Nanobody mutations against a BTB domain-containing protein from Deefgea

Target sequence: MAEIKLKRTTWRGAILLEGTEPLMVKVSQASENQLELTSPNALPLDVVMRFYLDVLDASRKNHEYIPMKVKVAESVLVASAHVFRSKLKITQIDEKPLAMLKTALDALN

Starting nanobody, numbered sequentially along the chain: QVQLQESGGGLVQAGGSLRLSCAASGSIDGSDITTWYRQAPGKQREWVATMLGNRAIGYASSVEGRFTLSRDNAKNTVYLQMNSLKPEDTAVYYCNLYEYDVDYWGQGTQVTVSS

In silico complex, binder last:
């Protein structure tokens, strides 16, 4: 059973790695339980990482980043573009952040 | 357009404290990413701490437990409270504001920690 329908986004986010500078990424697709993003370097596999998703609207007022935990499920080097394309599973997201994510996804076409 | 001004630097003895300010001229909402970096003479710029909106999300291992981020939204200002300062904290400290694919940088504020 898979209900995944990824929607294209122009969202951004921050991947938190303990003790190192957060990695700013562009999120190309998202659903309630998955993210697809690109990064200049490989991401660690099988590591639960904290993540903040930035779903800013045109007003840019009263925005909050959506906190969650994620893990890399797949990662592919796109050699022609010198980036890694990774699919991440959302492994933990609290009820209020999840409602925010659902609302943001519903606003996409 | 946003302009950033750091302040609060100076000379302090080891073990002392300073509070740096990063004040923005213009409208900053609570979804901005503010990052402090520092650069000592002859060294590469080093990441110090990052704040996402009103939440501190990371500190460099060398400063964790000694430095604390905070924000005053009414003043459009992010603070870096630096306690238990060491001579190795001596550097020019810069704030960076990342907003919607644009980076803004301040001119820096000098922190000098004497032994």
């Amino acid at each position: 059973m898979a209900e995944i329908k990824l929607k294209r986004t122009t969202w951004r986010g921050a991947i938190l790695l303990e003790g190192t500078e957060p990695l700013m990424v562009k999120v190309s697709q998202a659903s309630e339980n998955q993210l697809e993003l690109t990064s200049p370097n490989a991401l660690p596999l099988d590591v639960v990482m904290r993540f903040y998703l930035d779903v800013l609207d045109a007003s840019r007022k009263n925005h909050e980043y959506i906190p969650m935990k994620v893990k890399v499920a797949e990662s592919v080097l796109v050699a022609s573009a010198h980036v890694f394309r990774s699919k991440l599973k959302i492994t933990q997201i609290d009820e209020k952040p999840l409602a925010m994510l659902k609302t943001a996804l519903d606003a996409l076409n | 357009q946003v302009q950033l001004q750091e302040s609060g630097g100076g000379l302090v003895q080891a073990g002392g404290s300073l509070r740096l300010s990063c004040a923005a001229s213009g409208s900053i909402d609570g979804s901005d990413i503010t990052t402090w970096y520092r650069q000592a003479p002859g060294k590469q710029r080093e990441w110090v701490a990052t704040m996402l909106g009103n939440r501190a999300i990371g500190y460099a291992s060398s400063v964790e437990g000694r430095f604390t981020l905070s924000r005053d939204n009414a003043k459009n200002t992010v603070y870096l409270q630096m306690n238990s300062l060491k001579p190795e904290d001596t550097a020019v400290y810069y704030c960076n504001l990342y907003e919607y694919d644009v980076d803004y940088w301040g001119q820096g504020t000098q922190v000098t920690v004497s032994s």

All structures and binding outcomes here are computed predictions, not measurements.

1. The first mutant is I33D+Y59I. Binder I33, in CDR1, rests against target M24, while Y59, in CDR2, only grazes target G19. Predicted binding is essentially unchanged, and the starting design remains the running best. D33 still meets M24 and I59 still grazes G19, although binder L52 loses contact with target Y52. The M24 contact apparently does not require a hydrophobic partner.

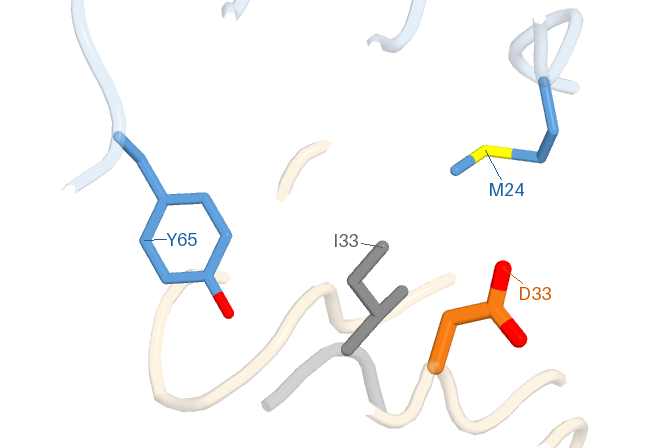
I33D near target M24 and Y65, with the old side chain gray, the new one orange and target residues blue. Here and below, any dashes link polar atoms that lie close in one sampled model; the text goes by what most predictions agree on, which may be fewer bonds.

2. Y59I alone replaces the binder ring that skirts target G19. The prediction holds level, and the mutation is set aside. Isoleucine reaches G19 just as faintly, suggesting that the ring contributes little.

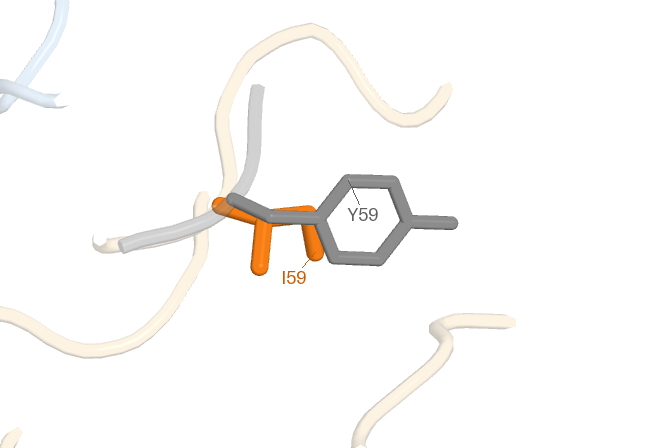
Y59I, with no target residue near enough to draw.

3. R55I changes a CDR2 arginine that lies against target Y52. The result is a predicted gain, and this mutant becomes the running best. I55 keeps the Y52 contact and adds target Y65. A compact, branched hydrocarbon probably suits these strand tyrosines better than a long, flexible, charged side chain.

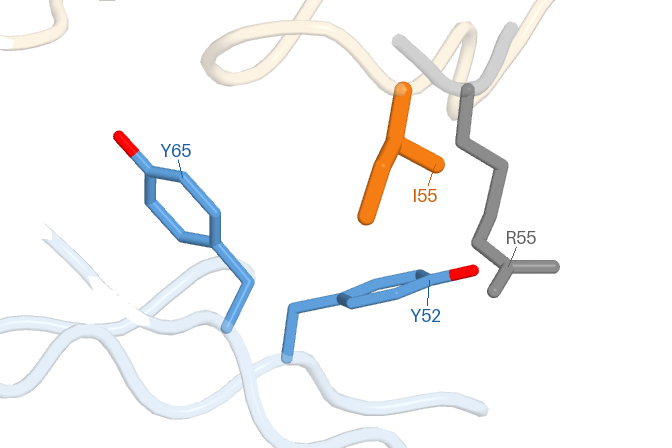
R55I with target Y52 and Y65.

4. G30S+L52F alters a CDR1 glycine that brushes target H63 and a CDR2 leucine that sits against target Y52 and Y65. There is no predicted change, so neither mutation is kept. F52 extends its reach to target G13, A14 and D54, and S30 makes a backbone hydrogen bond with Y65. Binder D29 hydrogen-bonds to H63, while binder S31 and I33 engage target R12. The added contacts do not explain the level result.

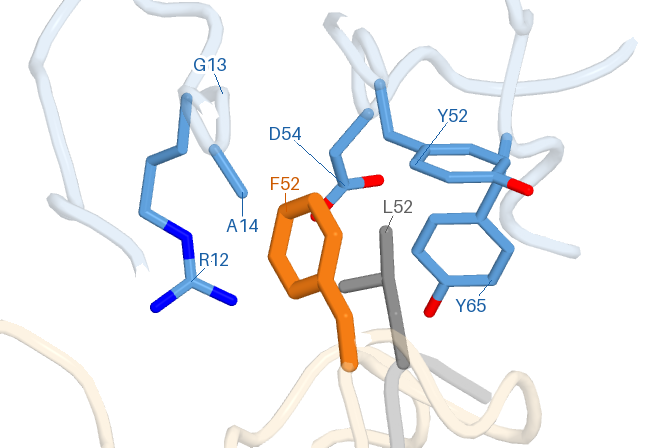
L52F with target R12, G13, A14, Y52, D54 and Y65.

5. D29S removes a CDR1 carboxylate in marginal contact with target K61. The outcome is predicted to be neutral, and the running best stands. S29 has no stable partner, so any attraction between the aspartate and the lysine was probably worth little.

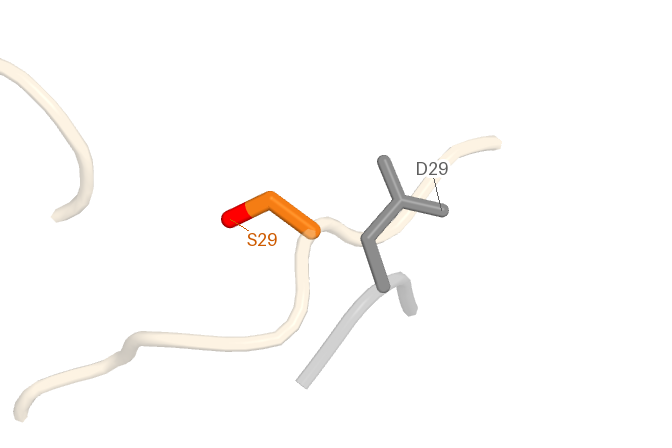
D29S, with no target residue within drawing range.

6. D29S+S31T+I57E+G58Q changes both CDR1 and CDR2. Binder D29 grazes target K61, S31 leans on target H63, I57 covers target L16, P22 and Y52, and G58 has no regular partner. A predicted gain follows, and all four mutations are carried forward.

T31 hydrogen-bonds to target D54, makes a backbone hydrogen bond with target Y65 and nestles against these residues and target H63 and E64. S29 merely skims target N62 and H63. E57 leaves the interface, while Q58 takes over L16 and P22 and hydrogen-bonds to the backbone of target L17. Binder L52 also gains L16, A56 meets target Y52, and Y98 meets target M24. T31 and Q58 plausibly help by combining close fit with hydrogen bonding, but neither is tested alone.

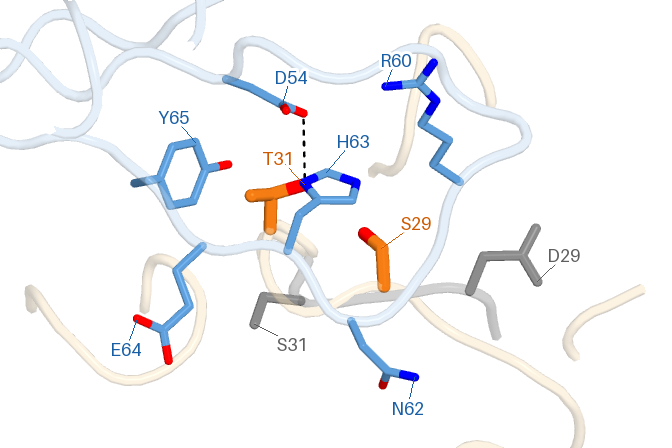
S31T and D29S with target D54, R60, N62, H63, E64 and Y65, the old binder superimposed on the new pose.

7. L52N+Y59L changes the binder leucine now surrounded by target A14, L16, P22, Y52 and Y65, along with the tyrosine at the edge of target G19. The mutant suffers a large predicted loss and is dropped. No reliable binding arrangement emerges. Since position 59 accepted isoleucine earlier, the likelier cause is the polar amide placed in a mostly nonpolar patch.

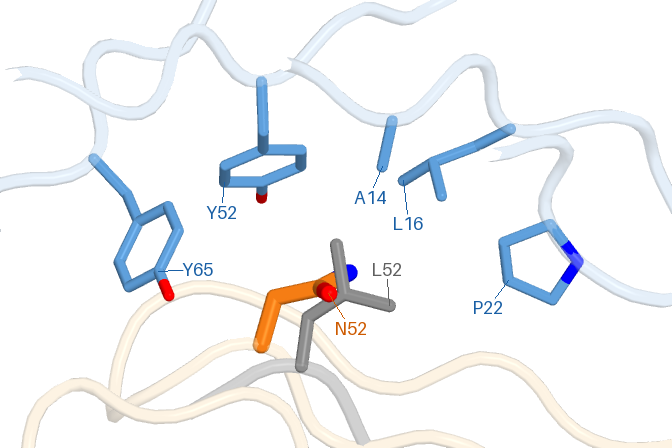
L52N with target A14, L16, P22, Y52 and Y65.

8. L52E puts a carboxylate in place of that same leucine, amid target A14, L16, P22, Y52 and Y65. This single mutation brings a large predicted loss and is not retained. The binder is modelled in a different pose, with E52 against target S39 and V83. Burying a charge in the original patch would mean shedding water with little compensation, which probably explains the move.

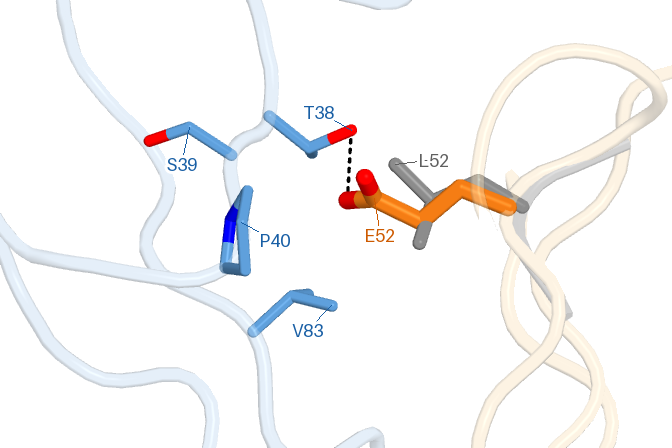
L52E with target T38, S39, P40 and V83, the old binder superimposed on the new pose.

9. G30N+D32S concerns two CDR1 residues with only faint contacts: G30 with target N62, H63 and Y65, and D32 with Y65. The pair yields a predicted gain and joins the running best. N30 lightly touches N62 and H63, and S32 has no lasting contact, so the contacts offer no explanation. A change in loop conformation or the removal of a negative charge may help, but the two mutations are not separated.

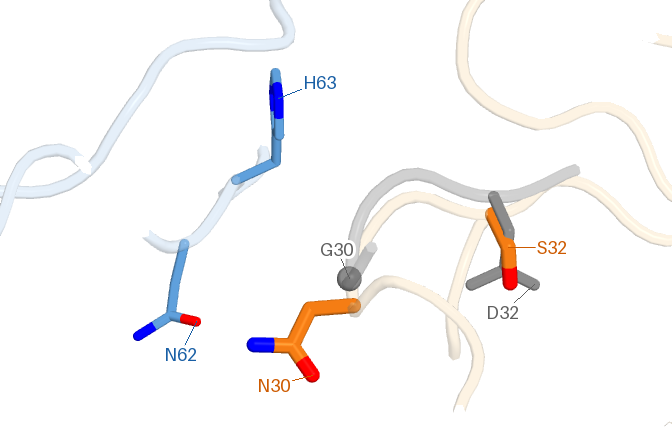
G30N and D32S with target N62 and H63.

10. S29N+L52F changes the binder serine beside target H63 and the leucine spanning target A14, L16, P22, Y52 and Y65. The predicted loss is large, and both mutations are discarded. N29 remains peripheral. F52 holds A14, L16 and P22 but loses both tyrosines; binder Q58 loses P22, and binder I33 picks up Y65. Phenylalanine was tolerated in mutant 4, so its bulk may fit poorly only in the remodelled interface, though a role for N29 cannot be excluded.

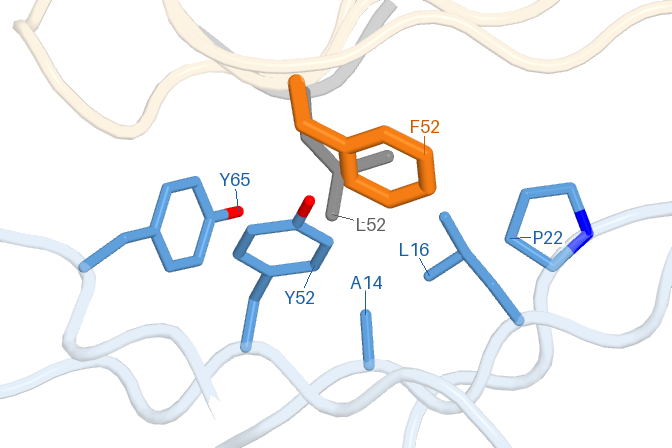
L52F with target A14, L16, P22, Y52 and Y65.

11. T50K replaces a small CDR2 residue that abuts target P22. A large predicted loss rules the mutation out, and the complex cannot be modelled with confidence. Although target E21 is nearby, a long, charged lysine probably cannot be accommodated where the binder closes around the proline.

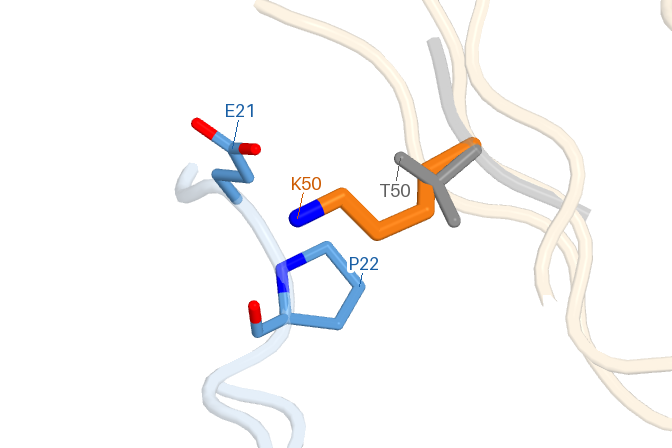
T50K with target E21 and P22, the mutant superimposed on the earlier design's pose.

12. I28L swaps isomers at a CDR1 position with no persistent target contact. Predicted binding stays about the same, as does the running best. L28 also stays clear of the target, which probably explains the tolerance. Elsewhere, binder N30 gains contact and a hydrogen bond with target E64, while binder L52 loses target P22.

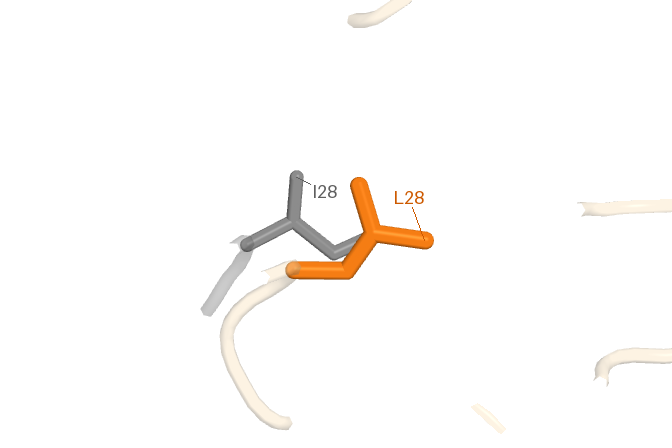
I28L, with no target residue close enough to show.

13. L52Q+G53S+I55L+Y100F involves CDR2 and CDR3. Binder L52 occupies the patch around target L16 and Y52, G53 grazes target Y65, I55 lies on target Y52, Y65 and P67, and Y100 meets target H63. The combination gives a large predicted loss and is abandoned. No dependable pose is found. Q52 is the leading suspect, given the other polar residues tried there, but the remaining mutations may contribute.

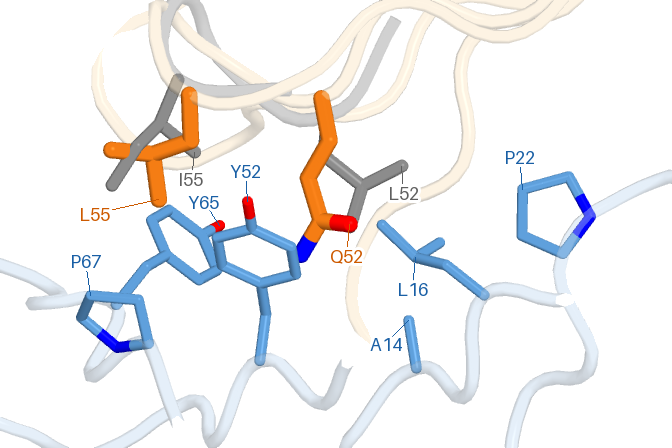
L52Q and I55L with target A14, L16, P22, Y52, Y65 and P67.

14. I33T makes the binder residue next to target M24 smaller and more polar. Neither a gain nor a loss is predicted, and isoleucine stays. T33 trades the M24 contact for a hydrogen bond to target Y65, while binder L52 loses target P22. Together with mutant 1, this suggests that position 33 is permissive.

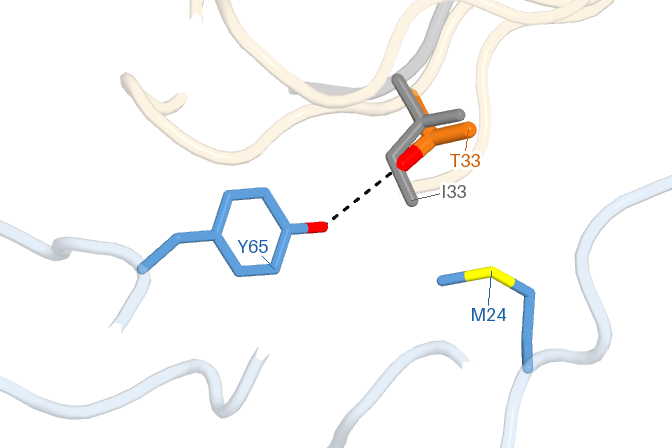
I33T with target M24 and Y65.

15. In S29W+T50N+G53E+I55L, the original binder residues are S29 at the fringe of target H63, T50 against target P22, G53 at the fringe of target Y65, and I55 across target Y52, Y65 and P67. The outcome is a predicted loss, so none of the mutations is adopted.

W29 settles on H63, N50 keeps P22 and E53 presses against Y65. In CDR3, Y100 hydrogen-bonds to the backbone of target T10 and D101 meets target R12. However, L55 misses P67, binder T31 loses its backbone hydrogen bond with Y65, binder W47 loses P22, and binder L52 loses target A14. New peripheral contacts seem not to repay a disturbed center, though no single mutation can be blamed.

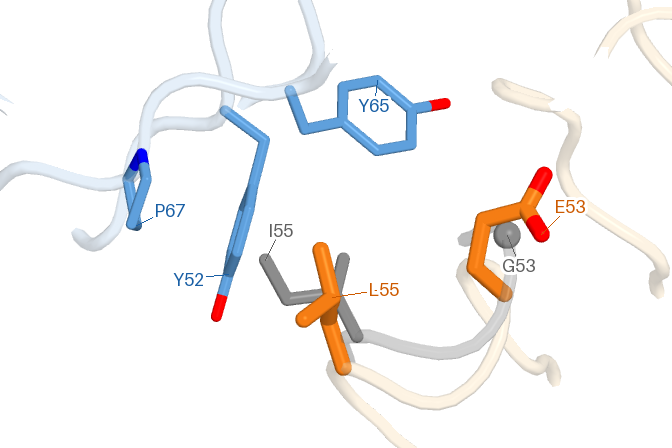
I55L and G53E with target Y52, Y65 and P67.

16. T50Y puts an aromatic ring where the binder threonine touches target P22. This leads to a predicted loss, and threonine is retained. Y50 reaches target L16, E21 and P22, but binder W47 loses P22 and binder Q58 loses both L16 and P22. The ring appears to crowd out its neighbors, consistent with the limited room inferred from lysine.

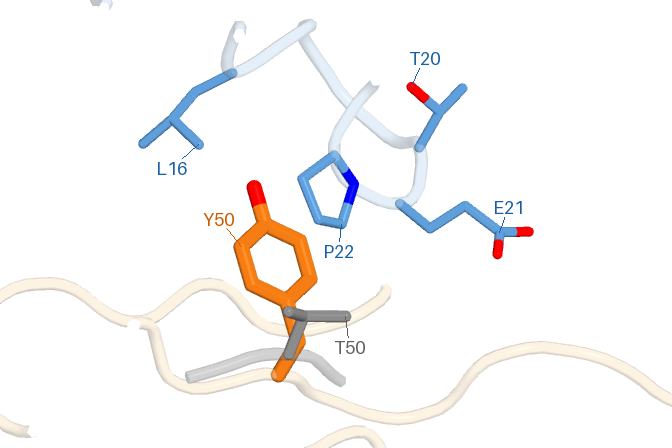
T50Y with target L16, T20, E21 and P22.

17. S29I+T31N changes the binder serine that skims target H63 and the threonine that hydrogen-bonds to target D54 and Y65 while lying against target H63 and E64. The prediction shows no real change, and the running best is kept. N31 retains only the backbone hydrogen bond with Y65, and binder L52 loses target A14 and P22. Meanwhile, I29 lies against target L56, K61, N62 and H63, and binder N30 hydrogen-bonds to N62 and the K61 backbone. These new contacts may offset those lost.

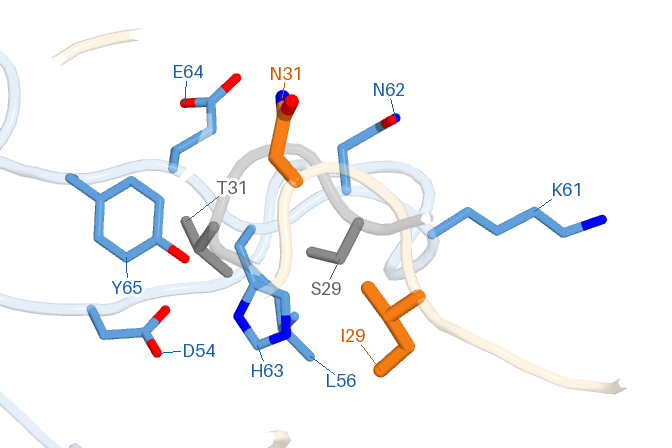
T31N and S29I with target D54, L56, K61, N62, H63, E64 and Y65.

The best design overall is mutant 9, which carries D29S+G30N+S31T+D32S+R55I+I57E+G58Q. It shows a large predicted gain over the start, and its interface is modelled with confidence.

Final sequence: QVQLQESGGGLVQAGGSLRLSCAASGSISNTSITTWYRQAPGKQREWVATMLGNIAEQYASSVEGRFTLSRDNAKNTVYLQMNSLKPEDTAVYYCNLYEYDVDYWGQGTQVTVSS

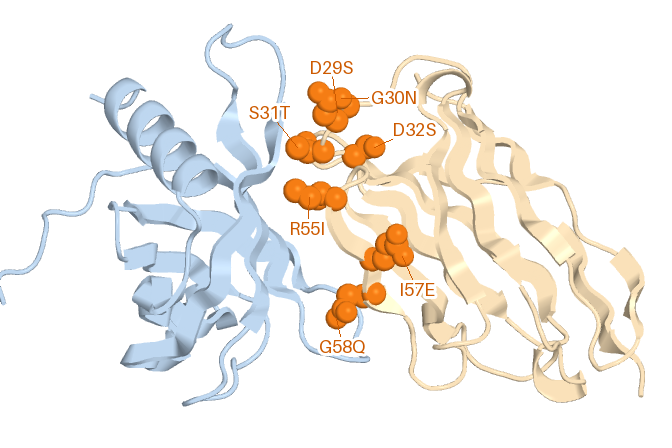
The whole final complex, with the target pale blue, the binder pale orange and side chains that differ from the start as orange spheres.

Against this target, the predictions favor a closely fitted, hydrophobic CDR2. Leucine at binder position 52 covers target A14, L16, P22, Y52 and Y65, and isoleucine at 55 covers target Y52, Y65 and P67. A small threonine at binder position 50 leaves room for binder W47 and Q58 around target P22.

Polar contacts surround this center in the final model. Binder Q58 hydrogen-bonds to target R50 and the L17 backbone, and binder T31 to target D54 and Y65, although T31 can be exchanged when position 29 also changes. Framework Y37 hydrogen-bonds to target E21. In CDR3, Y100 rests on target H63 and D101 forms a salt bridge with target R12. None of these polar-edge residues is tested alone, nor is binder E64, which sits near the like charge of target E18.

The predictions argue against polar or charged side chains at binder position 52, against phenylalanine there in the remodelled interface, and against long or bulky residues at 50. Positions 28, 33 and 59 tolerate some substitutions without predicted benefit. Extra contacts at the rim are not favored when they come at the expense of the fit around target P22, Y52 and Y65.